The binder covered a patch of HisH, the glutaminase subunit of bacterial imidazole glycerol phosphate synthase, where aromatic side chains on strands lay beside a largely basic loop and the start of a helix.

Target sequence: MNVTIVDYKVGNIGSLISMLSRLNINAKASSDADCILDSSAIILPGVGAYDRAMNSLKKLNLIKVLNECVYDKNIPVLGICLGAQILGKSSEEGEEKGLGFIDMEVIKFQNKNLSIPHMGWNYVKPIRKSKIFKNLDSDRRFYFVHSYYFKPKDKNNIESFSNYGDDFVSAVSKNNVYGVQFHPEKSHRFGLQLLKDFFYE

Starting design, an 82-residue minibinder: QNLSLEDLRRIVEYLESQAGKLSERKRLDYEDLKIDLDALERNPTEEGRMDMISYLYFMLGLPPNANLTGDEVFRKAQEWAQ

Predicted starting complex, target first:
Amino acid sequence: MNVTIVDYKVGNIGSLISMLSRLNINAKASSDADCILDSSAIILPGVGAYDRAMNSLKKLNLIKVLNECVYDKNIPVLGICLGAQILGKSSEEGEEKGLGFIDMEVIKFQNKNLSIPHMGWNYVKPIRKSKIFKNLDSDRRFYFVHSYYFKPKDKNNIESFSNYGDDFVSAVSKNNVYGVQFHPEKSHRFGLQLLKDFFYE
Amino acid sequence: QNLSLEDLRRIVEYLESQAGKLSERKRLDYEDLKIDLDALERNPTEEGRMDMISYLYFMLGLPPNANLTGDEVFRKAQEWAQ
Repeated sequence: MNVTIVDYKVGNIGSLISMLSRLNINAKASSDADCILDSSAIILPGVGAYDRAMNSLKKLNLIKVLNECVYDKNIPVLGICLGAQILGKSSEEGEEKGLGFIDMEVIKFQNKNLSIPHMGWNYVKPIRKSKIFKNLDSDRRFYFVHSYYFKPKDKNNIESFSNYGDDFVSAVSKNNVYGVQFHPEKSHRFGLQLLKDFFYE
Repeated sequence: QNLSLEDLRRIVEYLESQAGKLSERKRLDYEDLKIDLDALERNPTEEGRMDMISYLYFMLGLPPNANLTGDEVFRKAQEWAQ
């Protein structure tokens, strides 16, 4: 199994590499087009600013590479937190257009009675039989840290909801493209199981 | 942020002493908490400490902003293990 973590210079990927190694996956971080295109699956990680992530992908000439992965090669893609948000078309956090693999916007929590960012462990409630949740029982706990959330245009792209004052979409998919708002690499055995199911279907 | 590393170590050591009578689910929760402590002792950071506290509170069913002392959290861990 040949897994590439796309290295577009945002965030620390050490925890992700460590958790993947527990699954016997020696994932490599790379920004090389041939390495990414030759992958069995890819991960878009990241924390930080939406515009910085999109500008980094542009500077590294990775937009076309990722389009080829998704549309031509149907390579499975997992976006994590910021890496999931850039799968959409836009974000209220910034002005750059996203990758556009999923028809969704990313919007800010507006409820003034909430502490922003949403930070800590929370439950995830799937709304369908999804490959990423199939081996987790009703005890689906994950670590969140985010000020923005997914707003898909098509309800068929929603995989799960979570609650923070109001319900919000916590996971999305379209075809082989999956995005999770939470951090599997910080979510102990629950994150480990989600990653196992994504890679070893 | 009321819990020092010493408080966290004391809680994990207590739960370790109770591991033989924990349910399978609680044993798995304890083992995840132990992983956090082991990592924190190898590389003590404020972020790591706060991450471990966040998981501990969630594991014990405590609100994330509960105003509890280390002794109060320890008593909650004792109740949880029963």

The target's strands presented Trp121, Tyr123, Arg141 and Tyr143, with Asp139 nearby. Its loop supplied Lys186 and His188, and its helix Arg189. The binder met these with its second and third helices, and every substitution below was made in the binder. All structures and outcomes came from computation, not from an assay. Each trial was compared with the template, the best design up to that point.

Trial 1 evaluated methionine in place of Leu28 and tyrosine in place of Asp51, and the predicted effect on binding was unfavorable. Met28 still lay against the target's Arg189 but lacked the earlier backbone hydrogen bond. Tyr51 touched the target's Trp121 and Tyr143 and hydrogen-bonded to His188 and the Lys186 backbone, at the price of the salt bridge to Lys186. That charge pair may have been worth more than the new contacts.

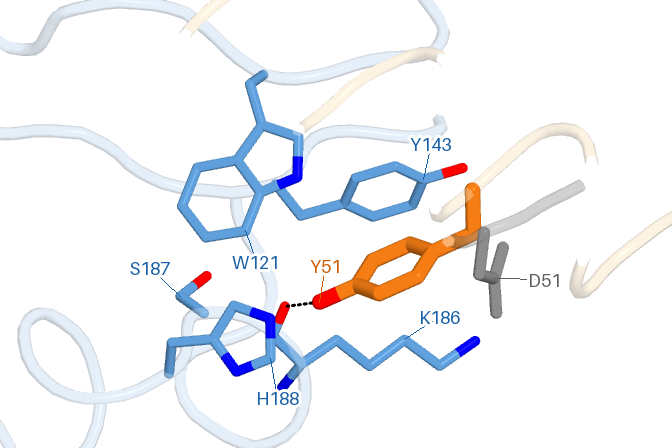
Tyrosine in place of Asp51 near the target's Trp121, Tyr143, Lys186 and His188, with the old side chain gray, the new one orange and target residues blue. Dashes in these pictures mark polar contacts in a single prediction; only those that persist from model to model count as bonds in the text.

With tyrosine in place of Asp29 and serine in place of Asp32 in trial 2, predicted binding fell sharply, and the binder could not be placed reliably. Asp29 had formed salt bridges with the target's Arg141 and Arg189, and Asp32 with Arg189. Removing both acids probably left these arginines without partners.

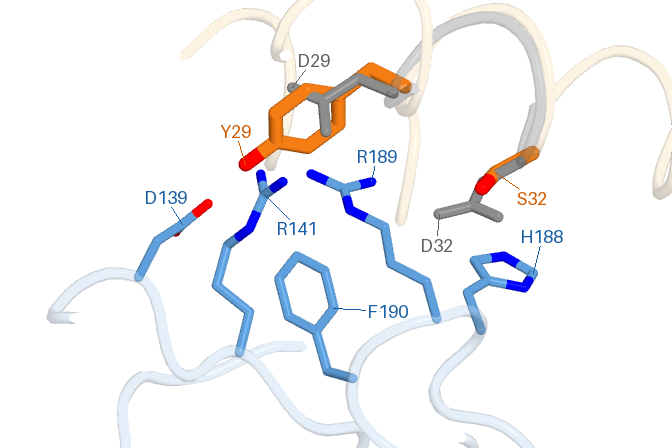
Tyr29 and Ser32, laid onto the earlier design's pose, near the target's Arg141, His188 and Arg189.

For glutamate in place of Asp51 and leucine in place of Tyr55, trial 3 returned a favorable prediction. Longer by one methylene, Glu51 kept the salt bridge to the target's Lys186 while also packing against that lysine and Tyr143. Leu55 stayed on Trp121 but left His188, which the binder's Ile35 now touched, and the binder's Ser54 hydrogen-bonded to the Trp121 backbone. Either substitution could have been responsible, and both entered the template.

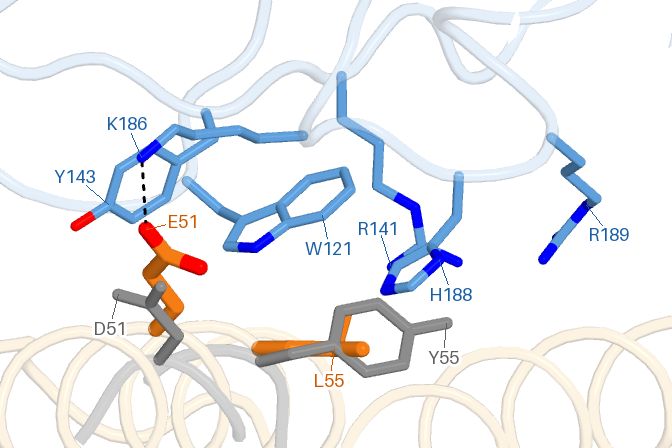
Glu51 and Leu55 beside the target's Trp121, Tyr143, Lys186 and His188.

In trial 4, modelled binding with tyrosine in place of Asp36 and leucine in place of Asn65 trailed far behind the template, with no dependable pose. Asp36 had hydrogen-bonded to the target's His188, whereas Asn65, in a binder loop, had only grazed Ser115. Replacing a small polar partner of the histidine with a bulky ring was the likelier cause.

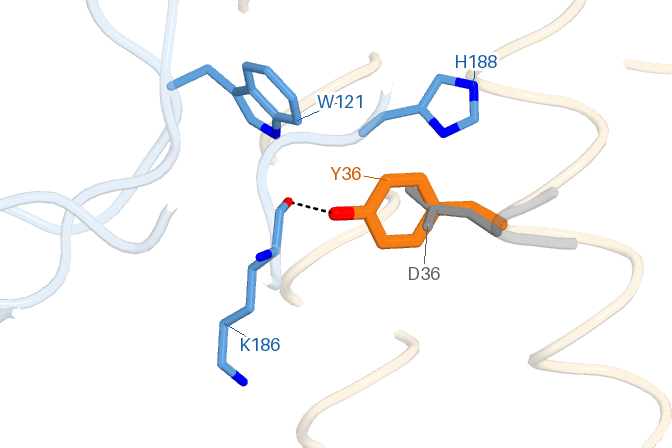
Tyrosine in place of Asp36, with the target's Trp121, Lys186 and His188.

Trial 5 evaluated glutamate in place of both Arg25 and Asp32, and the computed call was favorable. Glu32 retained the salt bridge to the target's Arg189, packed against it and His188, and added hydrogen bonds to the Arg189 backbone and, through its own backbone, to His188. Position 25 made a trade: arginine had paired with the target's Asp139 but sat near the like charges of Arg141 and Arg189, while glutamate sat near the like charge of Asp139. The longer reach of Glu32 offered a plausible explanation, and both glutamates were carried forward.

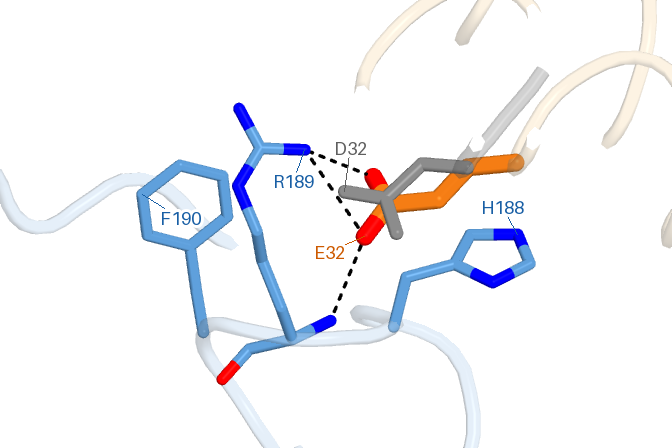
Glutamate in place of Asp32, with the target's His188, Arg189 and Phe190.

After alanine in place of Arg42 and tryptophan in place of Phe58 in trial 6, predicted binding was essentially unchanged. Position 42 had no lasting contact with the target in either form. Trp58 covered the target's Trp121, Tyr123 and Arg141 as phenylalanine had, and also reached Asn122. The larger ring evidently fitted, but the template stayed as it was.

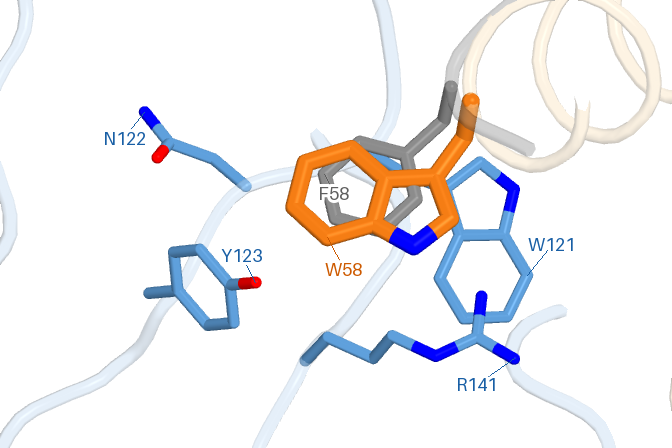
Tryptophan in place of Phe58, with the target's Trp121, Asn122, Tyr123 and Arg141.

For phenylalanine in place of Leu28 and threonine in place of Glu32, the prediction in trial 7 was strongly unfavorable, and the binder's placement was uncertain. Both original residues had rested on the target's Arg189. Short, uncharged threonine could not supply the salt bridge, and the ring may have fitted poorly beside it.

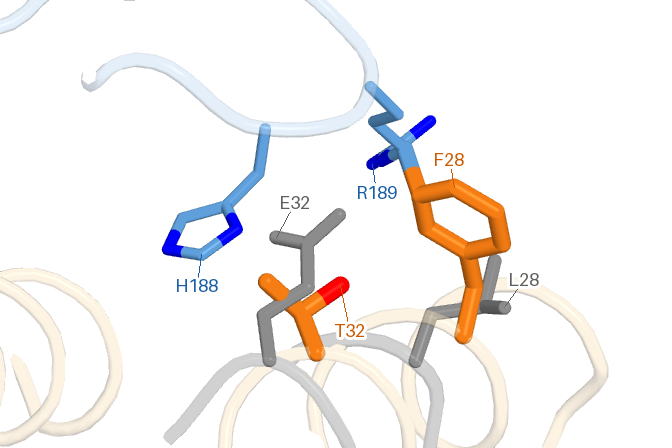
Phe28 and Thr32 with the target's His188 and Arg189.

The trial 8 variant, with valine in place of Leu55 and alanine in place of Phe58, fell far short of the template in modelled binding and had no trustworthy pose. Both side chains had packed against the target's Trp121, with Phe58 extending to Tyr123 and Arg141. Shrinking them together presumably removed much of the hydrophobic contact.

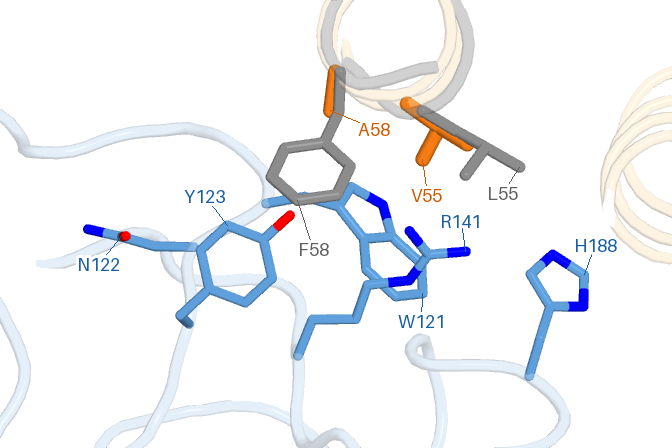
Val55 and Ala58, laid onto the earlier design's pose, near the target's Trp121, Tyr123 and Arg141.

Trial 9 evaluated tyrosine in place of Lys21, lysine in place of Leu28, aspartate in place of Glu51 and proline in place of Phe58, and the computed call was strongly unfavorable. No reliable complex emerged. Lys21 had been away from the interface, but the other substitutions put a positive charge where leucine had met the target's Arg189, shortened the partner of Lys186, and exchanged the ring on Trp121 for a helix breaker. Their effects could not be separated.

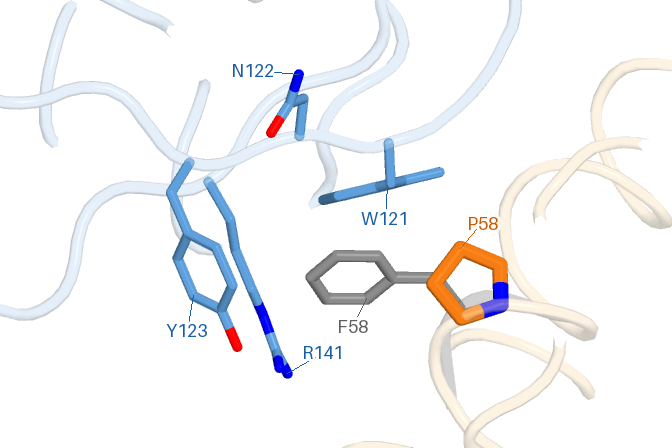
Proline in place of Phe58, laid onto the earlier design's pose, near the target's Trp121, Tyr123 and Arg141.

Following tyrosine in place of Leu28 and aspartate in place of Glu32 in trial 10, predicted binding dropped steeply. Tyr28 still packed against the target's Arg189, and the binder's Glu25 gained a salt bridge to Arg141. Asp32 kept its salt bridge but lost the packing on Arg189 and the hydrogen bonds involving backbone, suggesting that reach mattered as well as charge.

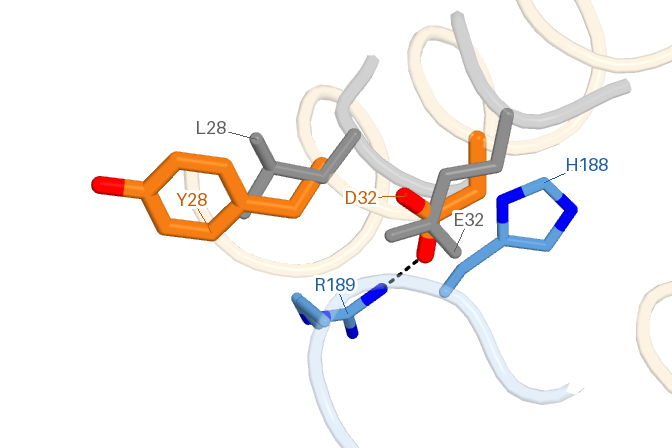
Tyr28 and Asp32 beside the target's His188 and Arg189.

For glutamine in place of both Glu32 and Asp36, trial 11 gave a strongly unfavorable prediction and no settled pose. Amides can still form hydrogen bonds, but cannot make a salt bridge. The loss of negative charge opposite the target's His188 and Arg189 was a likely cause.

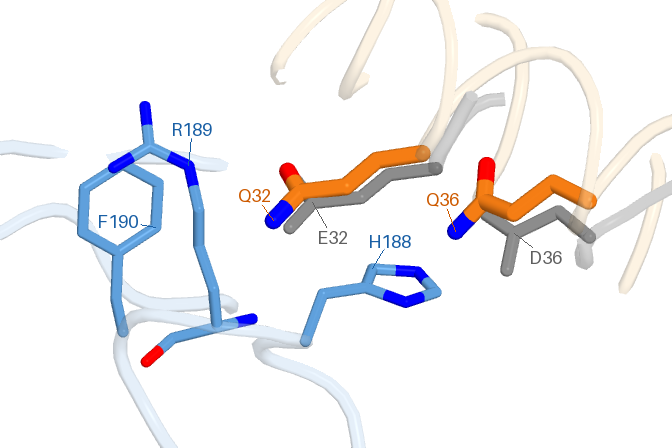
Gln32 and Gln36 with the target's His188, Arg189 and Phe190.

In trial 12, modelled binding with tyrosine in place of Glu25 and aspartate in place of Glu32 trailed that of the template. Tyr25 replaced a like-charge encounter with packing and hydrogen bonds to the target's Asp139 and Arg141. Asp32, however, again lacked the glutamate's hydrogen bonds, and the binder's Asn65 lost a hydrogen bond it had by then formed to the target's Ser115. Any benefit from tyrosine may have been masked.

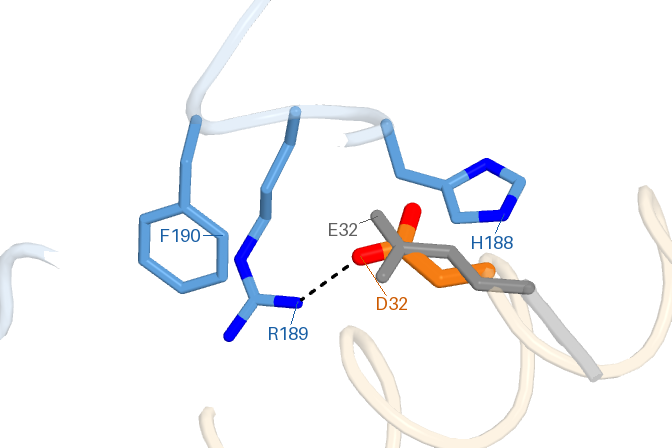
Aspartate in place of Glu32, with the target's His188, Arg189 and Phe190.

Trial 13 evaluated valine in place of Leu55 and histidine in place of Asn65, and the predicted effect was strongly unfavorable. Val55 touched the target's Trp121 and His188, while the binder's Ile35 lost contact with His188. His65 only brushed the target's Ser115 and Met119, without the hydrogen bond. Valine, branched near the backbone, suits helices less well than leucine, which may have contributed here and in trial 8.

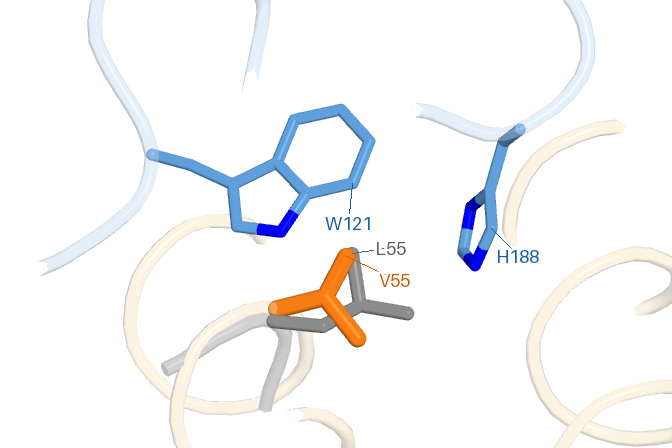
Valine in place of Leu55, with the target's Trp121 and His188.

With glutamine in place of Leu28 and tyrosine in place of Glu32 in trial 14, computed binding was greatly reduced. Gln28 scarcely reached the target's Arg189. Tyr32 packed against His188 and Arg189 and hydrogen-bonded to the latter, but carried no charge, and the binder's Asp29 lost its own salt bridge to that arginine. A hydrogen bond seemed a poor substitute for these ion pairs.

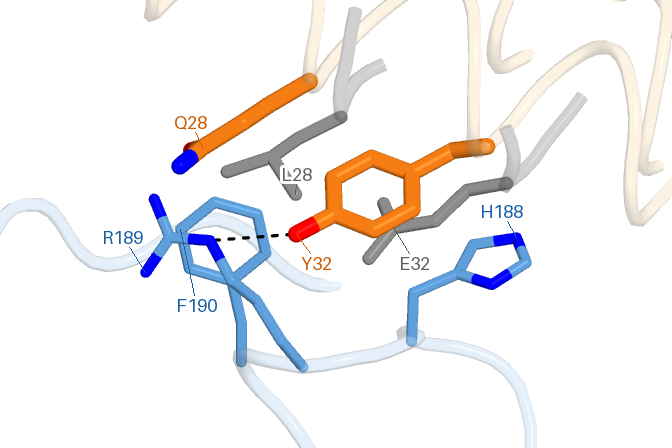
Gln28 and Tyr32 beside the target's His188, Arg189 and Phe190.

For aspartate in place of both Glu24 and Glu51, leucine in place of Asp36 and glutamine in place of Leu55, the prediction in trial 15 was strongly unfavorable, with the pose unresolved. Glu24 had made no persistent contact. The other substitutions shortened the acid facing the target's Lys186, removed a hydrogen-bond partner of His188 and set a polar group against Trp121, and any of these could have hurt.

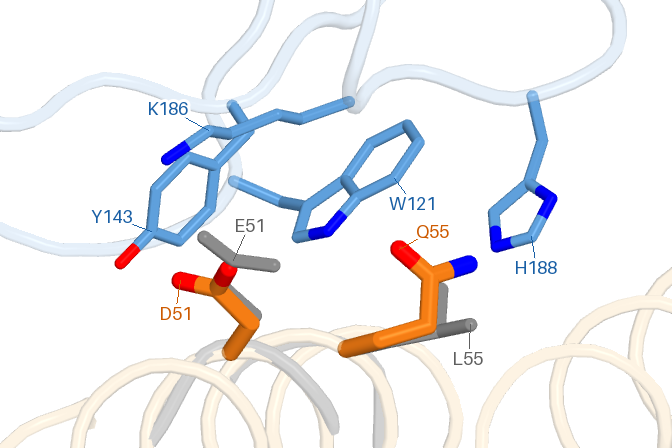
Asp51 and Gln55, laid onto the earlier design's pose, near the target's Trp121, Tyr143, Lys186 and His188.

The trial 16 variant had arginine in place of both Glu25 and Ile35, glutamine in place of Glu32 and aspartate in place of Asn65, and its modelled binding lagged far behind the template. Gln32 preserved packing and hydrogen bonding with the target's Arg189, but not the salt bridge. Arg25 regained the pairing with the target's Asp139 but lay near Arg141, and Arg35 approached the target's Arg22. Asp65 lost hold of Ser115. Added positive charge facing a basic surface probably contributed to the decline.

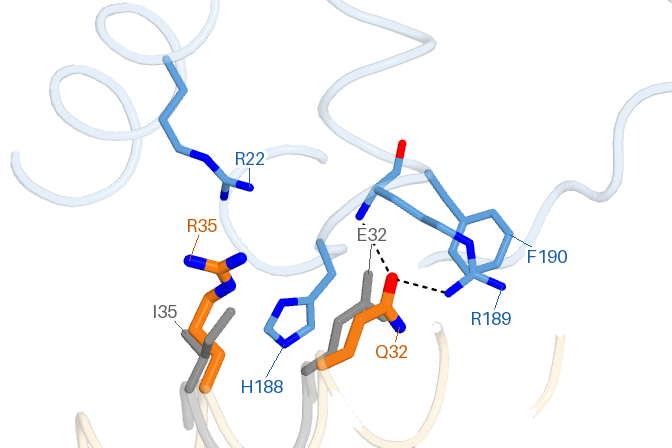
Gln32 and Arg35 with the target's Arg22, His188 and Arg189.

Trial 17 evaluated glutamate in place of Tyr14, methionine in place of Leu22, glutamine in place of Lys26 and tryptophan in place of Phe58, and the computed call was favorable. Only Trp58 steadily touched the target, on the same Trp121, Tyr123 and Arg141 as before. Since tryptophan had brought no gain alongside Ala42 in trial 6, it could not simply be credited, and the contacts did not explain the improvement. All four substitutions joined the template.

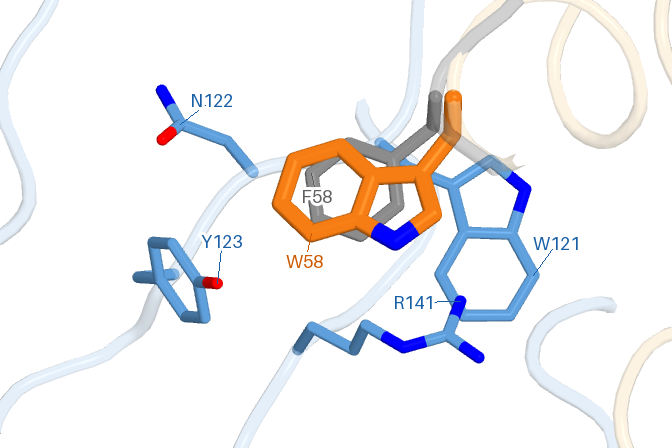
Tryptophan in place of Phe58, beside the target's Trp121, Tyr123 and Arg141.

After tyrosine in place of Ser54 and phenylalanine in place of Leu55 in trial 18, predicted binding was reduced. Tyr54 extended from the target's Tyr143 to Met119 and Gly120, and Phe55 touched His188 as well as Trp121. Meanwhile the binder's second helix lost the salt bridges from Asp29 to Arg141 and from Glu32 to Arg189, along with the Ile35 contact on His188. The added bulk may have shifted that helix away.

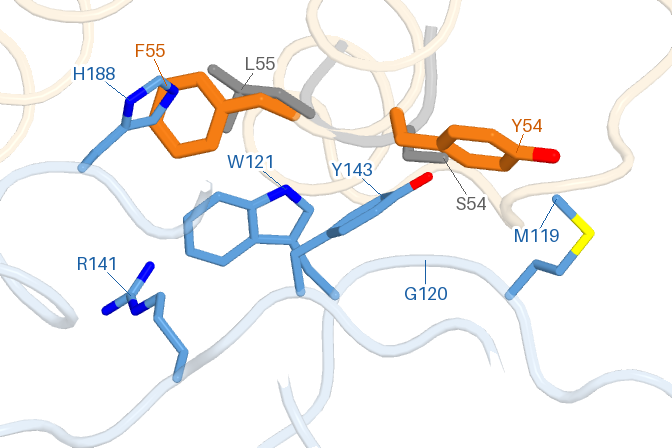
Tyr54 and Phe55 with the target's Met119, Gly120, Trp121, Tyr143 and His188.

The best design overall came from trial 17 and also carried the substitutions of trials 3 and 5. Its interface was modelled with confidence, and its predicted binding far surpassed that of the starting design.

Final sequence: QNLSLEDLRRIVEELESQAGKMSEEQRLDYEELKIDLDALERNPTEEGRMEMISLLYWMLGLPPNANLTGDEVFRKAQEWAQ

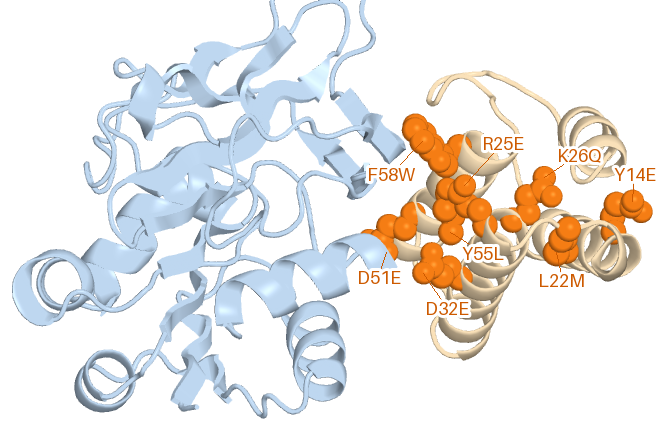
The whole final complex, with the target pale blue, the binder pale orange and side chains that differ from the start as orange spheres.

For this target, the predictions favored acids facing the basic residues and well-fitted hydrophobic side chains over Trp121. On the binder's second helix, that meant Asp29 bridging the target's Arg141 and Arg189, glutamate at 32 reaching Arg189 and its backbone, and Asp36 hydrogen-bonding to His188, flanked by the nonpolar Leu28 and Ile35. On the third helix, it meant Glu47 and Glu51 pairing with the target's Lys186, a small Ser54 against Tyr143, leucine at 55 on Trp121, and phenylalanine or tryptophan at 58 spanning Trp121, Tyr123 and Arg141. The binder's Met50 on the target's Met119 and its Asn65 at Ser115 completed the interface.

The predictions disfavored neutralizing the acids, shortening Glu32, adding positive charge near the target's arginines, shrinking the side chains at 55 and 58, and placing rings at 54 and 55 together. Because substitutions always came in groups, these preferences remained inferences, but variants that gained contacts while giving up salt bridges to Lys186 or Arg189 repeatedly fared worse.